The target was an HhH-GPD domain-containing protein from Candidatus Marsarchaeota group 2.

Target sequence, possibly one domain of the protein: MGIGQKNASMAVRLLVEWFNVEVSGDRSGIDVSGDRNVLRVFKRLGLIDKEEVGKAIQIARGLNPSYPGALDFPAWAIGIKWCKSKNPECPSCPLGDICPKLL

Starting nanobody, numbered sequentially along its chain: QVQLQESGGGLVQAGGSLRLSCAASGSVLIQYVLTWYRQAPGKQREWVATMYSGGYLKYASSVEGRFTLSRDNAKNTVYLQMNSLKPEDTAVYYCNLLDRNGEYWGQGTQVTVSS

This is the structural model for those sequences.
Amino acid sequence: MGIGQKNASMAVRLLVEWFNVEVSGDRSGIDVSGDRNVLRVFKRLGLIDKEEVGKAIQIARGLNPSYPGALDFPAWAIGIKWCKSKNPECPSCPLGDICPKLL
Amino acid sequence: QVQLQESGGGLVQAGGSLRLSCAASGSVLIQYVLTWYRQAPGKQREWVATMYSGGYLKYASSVEGRFTLSRDNAKNTVYLQMNSLKPEDTAVYYCNLLDRNGEYWGQGTQVTVSS
Repeated sequence: MGIGQKNASMAVRLLVEWFNVEVSGDRSGIDVSGDRNVLRVFKRLGLIDKEEVGKAIQIARGLNPSYPGALDFPAWAIGIKWCKSKNPECPSCPLGDICPKLL
Repeated sequence: QVQLQESGGGLVQAGGSLRLSCAASGSVLIQYVLTWYRQAPGKQREWVATMYSGGYLKYASSVEGRFTLSRDNAKNTVYLQMNSLKPEDTAVYYCNLLDRNGEYWGQGTQVTVSS
């Protein structure tokens, strides 16, 4: 089961708020990176169906158009700390309550 | 580079309180995740609590309501206030910081709760 649009938007808002992402000026041209942790987290949340940077860029632009790249550090940090490629720590993951866990 | 120094551990009777500190030195970054873990002898390291740089706090169910995170940004220090301590809380407590430059661990501070 993938993540719904409302839950995807909520995940974006929580990540931006939790990590104190600075937003000043127009940052609509700044995208997420192709880091493997970012792509894995986006895929497991159901935001993208394959770990491809183009897909991550498109979805981030749709979900957070004023600053798509704001999602980069939070997604990376979640991949490093909780959503590991092997043995993910979903019970302690900050998004655990809304994540479909598409491992 | 960031270096982390835990302090505030010690021996306390059950029901007592301790405040742990995790002081960071080196480059100060705006975005980070600071996490407390603990490890008792013969057990795996266990997540205790997390502070996100935006101020959001999350606690393991075993400590929620008894432990409280706070920070003093002027001192680059995060605190873990531990109340209503139980013998099961006995462990070495480690702070961990993740920022864009890397992941950093402190040396740990021993907390011993006697019954």

All structures and binding effects described here came from computation rather than measurement.

The first step made two substitutions in the binder's CDR1, L29G and I30R. L29 had no steady contact with the target, and I30 only grazed the target's N20. The predicted interaction benefited, and the variant became the baseline. G29 also stayed off the target, while R30 packed against N20 and E22, hydrogen-bonded to N20 and its backbone, and formed a salt bridge with E22. A long, positive side chain suited that polar patch, but its effect could not be separated from the glycine's.

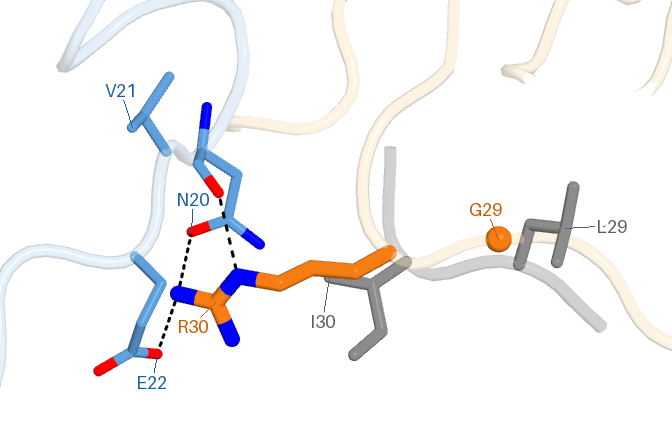
I30R and L29G near the target's N20, V21 and E22, with old side chains gray, new ones orange and target residues blue. These views use one predicted model apiece and draw its polar contacts as dashes; the description keeps to bonds found in a majority of the models.

Step 2 tried N96F in CDR3, where the asparagine hydrogen-bonded to the target's K81. The variant was expected to bind far less avidly than the baseline, and was dropped. No reliable binding pose emerged, so its contacts could not be read. One plausible reason was that a phenyl ring offered the lysine no oxygen to accept a hydrogen bond.

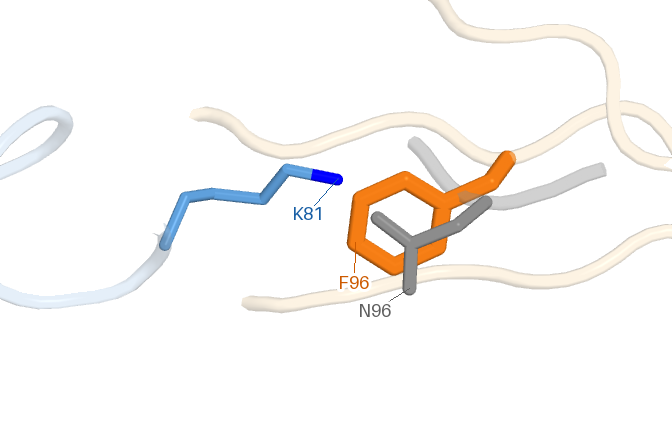
N96F beside the target's K81.

Step 3 combined R30H with Y52F in CDR2. R30 held the target's N20 and E22, and Y52 lay against W18, F19, W82 and P94. The predicted effect on binding was positive, and both substitutions entered the baseline. H30 merely brushed F19, giving up the arginine's polar bonds, while F52 kept all the tyrosine's partners. Removing a hydroxyl may have suited that hydrophobic patch, although the contacts alone did not explain the gain.

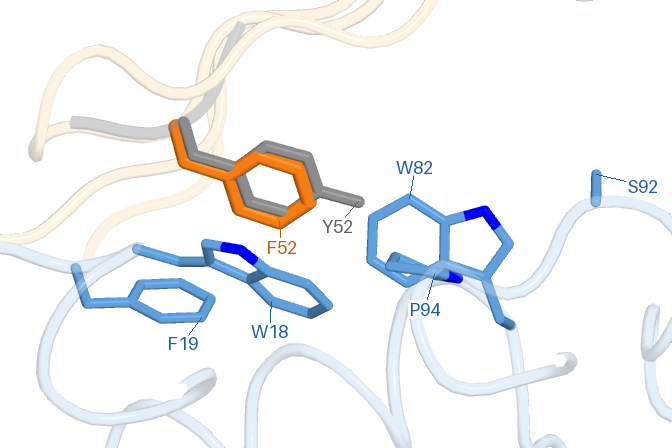
Y52F among the target's W18, F19, W82, S92 and P94.

Step 4 tested S53A in CDR2, at a serine that hydrogen-bonded to the backbone of the target's F19. The prediction flagged a possible loss of affinity, and the serine stayed. A53 made only faint contact with W18, F19 and N20. Since alanine is serine without its hydroxyl, the missing hydrogen bond was the likely cost.

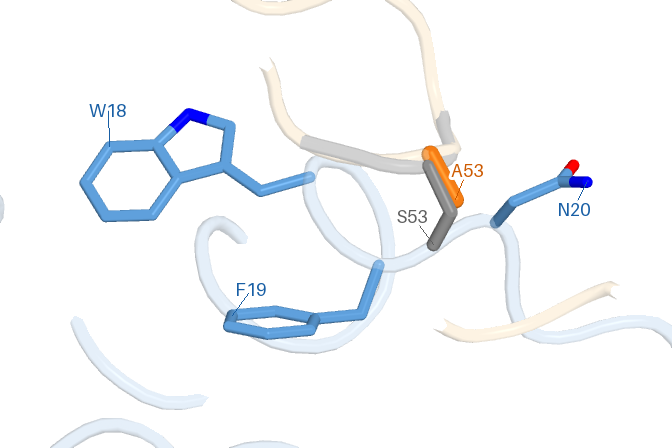
S53A near the target's W18, F19 and N20.

Step 5 made the single substitution F52L, replacing the ring that rested on the target's W18, F19, W82 and P94. It was modelled as stabilizing for binding and joined the baseline. L52 gave up W82 but kept the other partners. Elsewhere, the binder's Q31 gained packing with V21, V33 with K81, and Y56 with P94. The smaller hydrophobic side chain probably let the surrounding residues settle closer to the target.

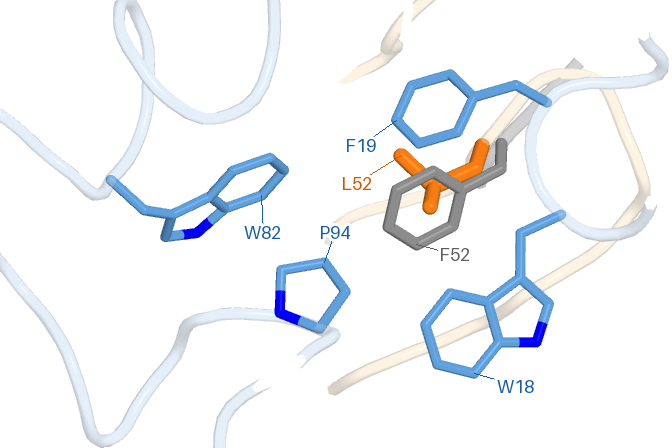
F52L among the target's W18, F19, W82 and P94.

Step 6 paired L52Y with R100D in CDR3. L52 packed against the target's W18, F19 and P94, and R100 against F73. The expectation was that the pair greatly weakened binding, and neither was kept. Y52 reached W82 again and D100 still lay on F73, but the V33–K81 and Y56–P94 contacts vanished, as did a hydrogen bond from the binder's K58 to the backbone of P91. The restored ring may have propped the interface apart. The aspartate could also have been repelled by the target's D72, with which R100 had formed a salt bridge in the starting design.

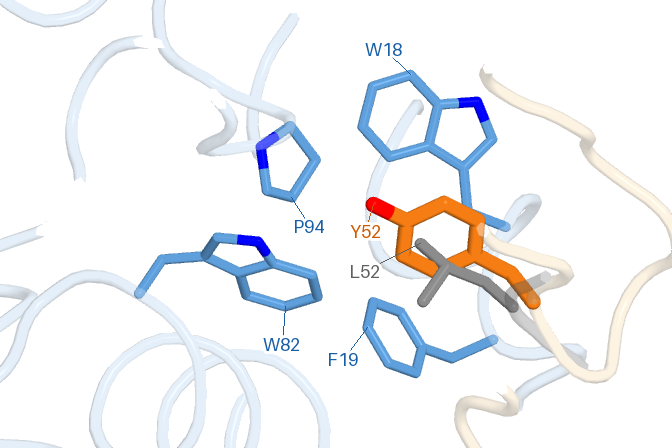
L52Y among the target's W18, F19, W82 and P94.

Step 7 introduced T35W in CDR1, where the threonine scarcely reached the target's K81. The computed interaction was essentially unaffected, so the baseline stood. W35 packed against K81 and W82, while the binder's K58 lost its hydrogen bond to the backbone of C93. The added packing and the lost bond may have offset each other.

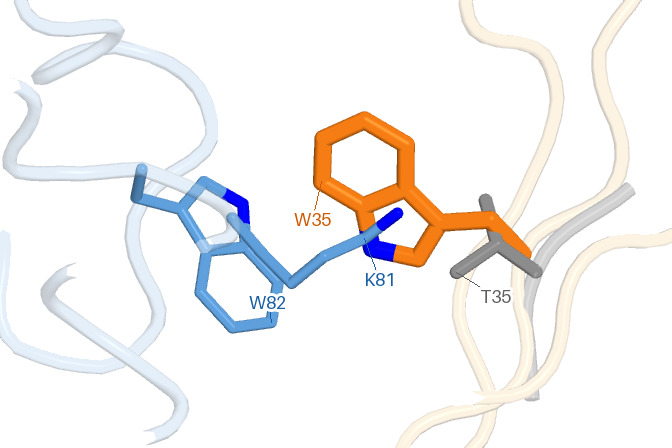
T35W next to the target's K81 and W82.

Step 8 applied N96F to the current baseline, in which N96 still hydrogen-bonded to the target's K81. This variant was predicted to bind much less avidly and was discarded. F96 packed against K81 without the hydrogen bond, the binder's E103 lost its salt bridge to that lysine, and Q31 left V21. As step 2 had suggested, a bulky nonpolar ring seemed a poor neighbor for a charged group that needed polar partners.

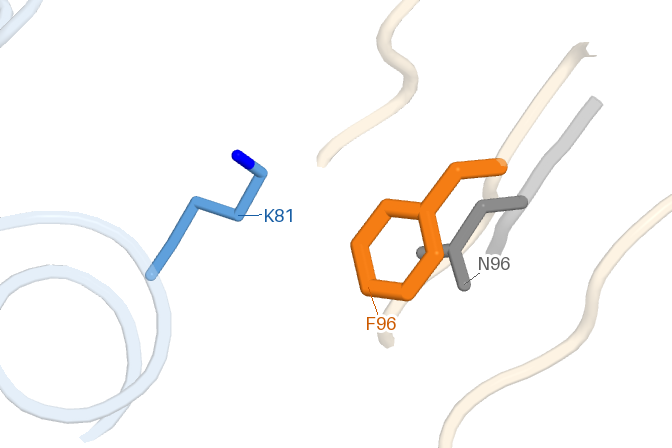
N96F and the target's K81.

Step 9 tried L52I at the leucine resting on the target's W18, F19 and P94. The modelled effect on binding was neutral, and leucine was retained. I52 had the same partners, while the binder's Q31 traded its packing on V21 for a hydrogen bond to the backbone of F19. Size and hydrophobic character apparently mattered more here than where the side chain branched.

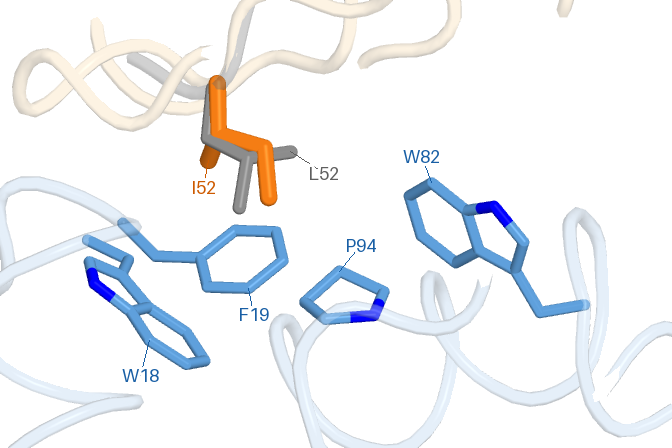
L52I among the target's W18, F19, W82 and P94.

Step 10 made two CDR3 substitutions, D99Q and E103D. D99 skimmed the target's F73 and W76, and E103 formed the salt bridge with K81. The prediction pointed to little or no change in affinity, and the baseline was kept. Q99 remained just as peripheral, and the shorter D103 had no steady target contact. The salt bridge thus appeared dispensable, unless Q99 had compensated for it.

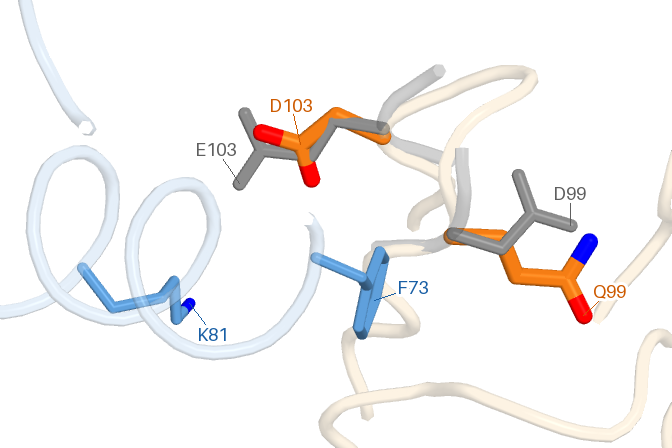
D99Q and E103D with the target's F73 and K81.

Step 11 tested R100L, at the arginine lying against the target's F73. It was computed to be neutral for binding and was not adopted. L100 made only glancing contact with F73, so neither close packing nor a positive charge seemed essential there. An uncharged leucine, however, could not show whether the aspartate of step 6 had done harm.

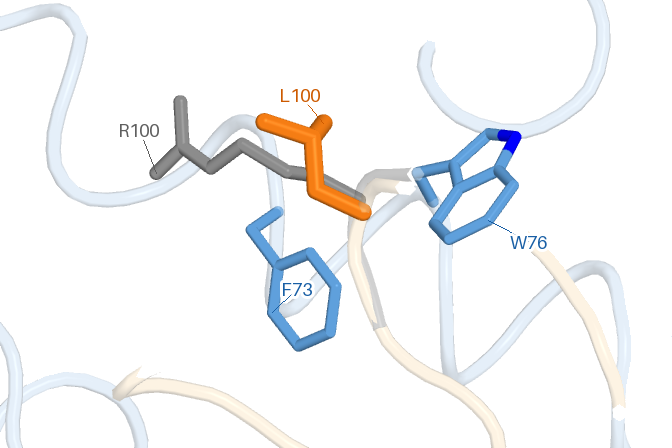
R100L near the target's F73 and W76.

Step 12 combined V33I in CDR1 with K58R in CDR2. V33 packed against the target's F19 and K81, while K58 rested on S92 and hydrogen-bonded to the backbones of P91 and C93. The best estimate was that the pair weakened binding, and it was set aside. I33 added contacts with A77 and W82. R58 still lay on S92, but now bonded to the backbones of P91 and S92. Crowding by the isoleucine or the lost bond to C93 could have been responsible.

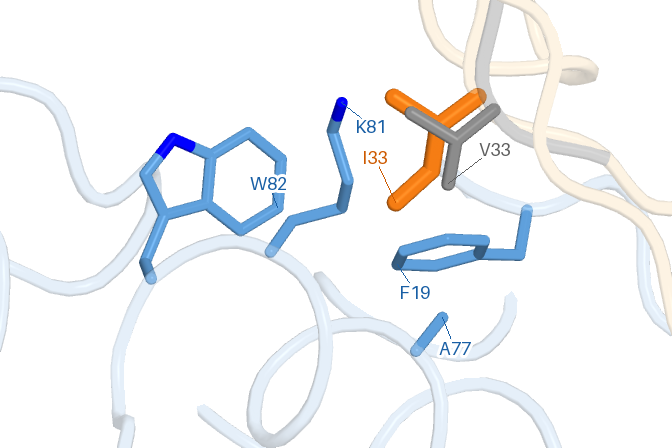
V33I among the target's F19, A77, K81 and W82.

Step 13 joined Y32W in CDR1 with N96T. Y32 lightly touched the target's F19 and F73, and N96 hydrogen-bonded to K81. The predicted interaction was about the same, leaving the baseline in place. W32 stayed at the margin, and T96 preserved the hydrogen bond. Set beside the phenylalanine results, this suggested that position 96 needed a small side chain able to accept a hydrogen bond.

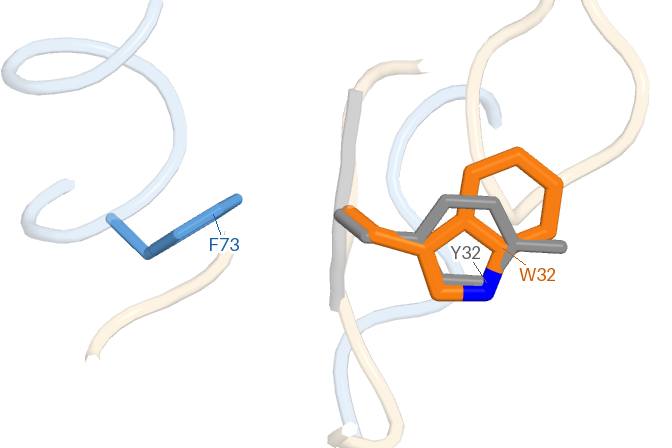
Y32W near the target's F73.

Step 14 paired Y32W with S53Y. Y32 had only its light contact with the target's F19 and F73, whereas S53 bonded to the backbone of F19. The variant was expected to bind less avidly than the baseline and was not carried forward. W32 brushed only F73, and Y53 packed against N20 without the backbone bond. The Q31–V21 and V33–K81 contacts also disappeared. Because W32 had been tolerated in step 13, Y53 was the likelier cause, though it was never tested alone.

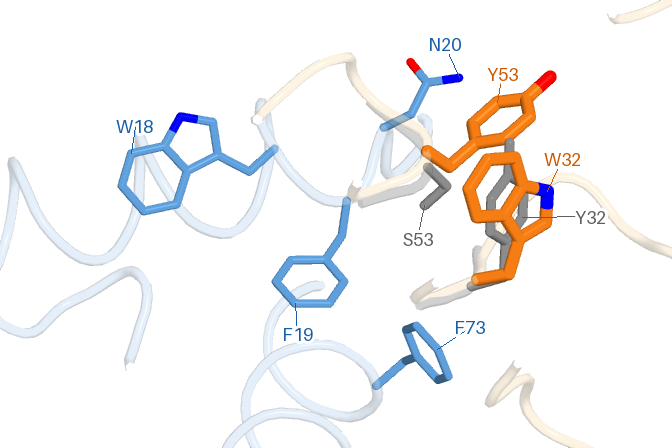
S53Y and Y32W with the target's W18, F19, N20 and F73.

Step 15 placed L52E and G54E in CDR2. L52 lay against the target's W18, F19 and P94, and the backbone of G54 hydrogen-bonded to that of W18. The computed effect on binding was strongly negative, and both were rejected. E52 kept only F19, and E54 lay on N20 with the backbone bond gone. The binder's V33 gained F73 and T50 gained W18, but the S53–F19, Y56–P94 and K58–P91 contacts were lost. Charge in a hydrophobic patch, a side chain in place of glycine, or both had probably displaced the loop.

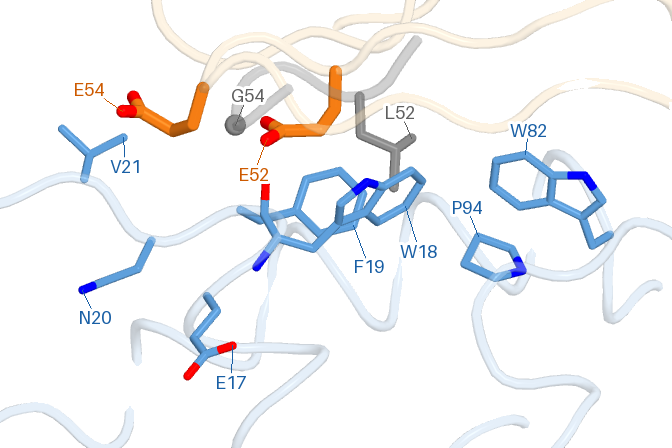
L52E and G54E with the target's E17, W18, F19, N20, V21, W82 and P94.

Step 16 combined G54H with E103D. G54 made the backbone bond to the target's W18, and E103 the salt bridge to K81. A possible loss of affinity was predicted, so the baseline remained. H54 kept the backbone bond and packed against E17 and W18, Q31 gained a bond to the backbone of F19, and D103 again lost K81. Step 10 had tolerated D103, which cast suspicion on H54. Its contacts showed no defect, but the loop may have needed a backbone shape that glycine adopts more easily.

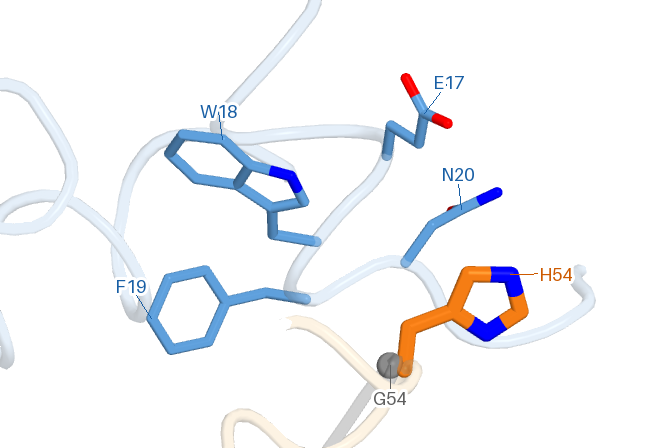
G54H near the target's E17, W18, F19 and N20.

Step 17 tried S53K with E103W, replacing the serine bonded to the target's F19 backbone and the glutamate paired with K81. The pair was modelled as strongly destabilizing for binding and was dropped. K53 packed against N20, and W103 against I80 and K81, with both polar bonds lost. The binder's T35 gained a hydrogen bond to K81, but Q31 left V21 and L52 left P94. Every replacement of S53 had lost the backbone bond, a likely contributor here, although the tryptophan's share was unknown.

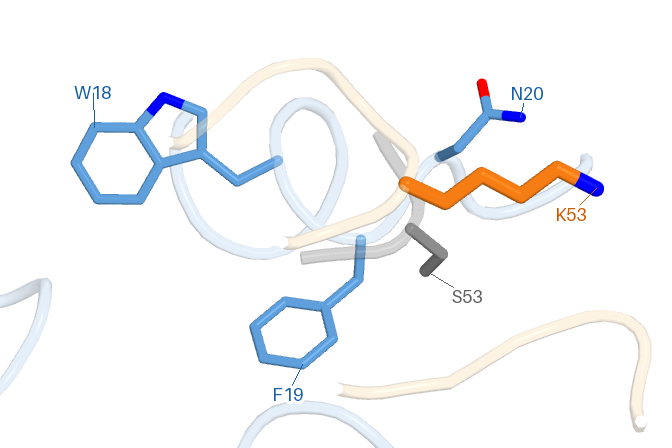
S53K near the target's W18, F19 and N20.

Step 18 made H30I in CDR1, where the histidine grazed the target's F19 and N20. The expectation was that it left binding unchanged, and histidine was kept. I30, the starting residue, only brushed N20. Position 30 therefore seemed to contribute little with either side chain.

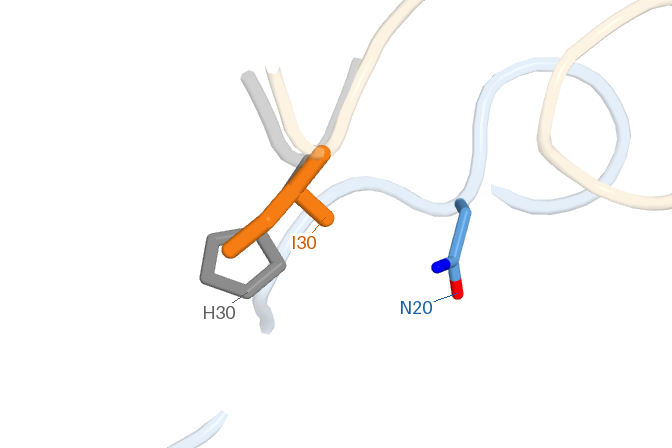
H30I beside the target's N20.

The best design overall was the baseline set in step 5, carrying L29G, I30H and Y52L relative to the start. It was predicted to bind far better than the starting nanobody, with a confidently modelled interface.

Final sequence: QVQLQESGGGLVQAGGSLRLSCAASGSVGHQYVLTWYRQAPGKQREWVATMLSGGYLKYASSVEGRFTLSRDNAKNTVYLQMNSLKPEDTAVYYCNLLDRNGEYWGQGTQVTVSS

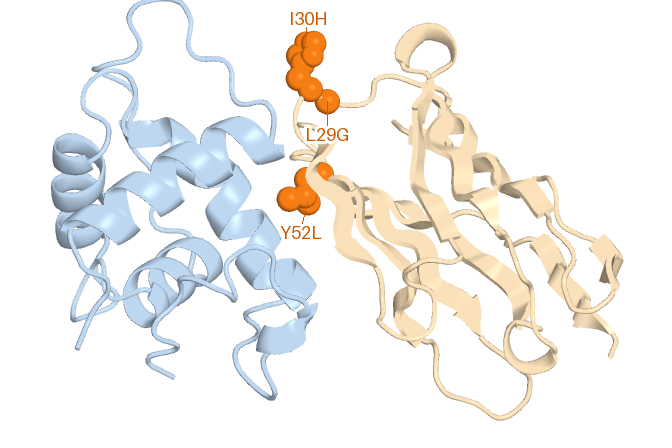
The whole final complex, with the target pale blue, the binder pale orange and the side chains that differ from the start as orange spheres.

The predictions favored a binder whose CDR2 fitted closely against the target's W18, F19 and P94. That meant a medium-sized aliphatic residue, leucine or isoleucine, at binder position 52, with serine at 53 and glycine at 54 bonding to the target's backbone. They also favored polar partners around the target's K81, especially a small hydrogen-bond acceptor such as asparagine or threonine at 96, and valine at 33 with lysine at 58 over their larger relatives. The binder's L98 covered W76, A77, I80 and K81, while Y37, W47, T50, Y56 and Q31 supplied further contacts, but none of these was varied.

Positions 30, 32, 35, 99 and 100 looked more forgiving, as did shortening the acid at 103. The predictions argued against an aromatic ring at 52 or 96, against replacing S53, and, less certainly, against charge at 52 or any side chain at 54. Added bulk often made new contacts without improving predicted binding, whereas the one isolated gain came from a smaller side chain.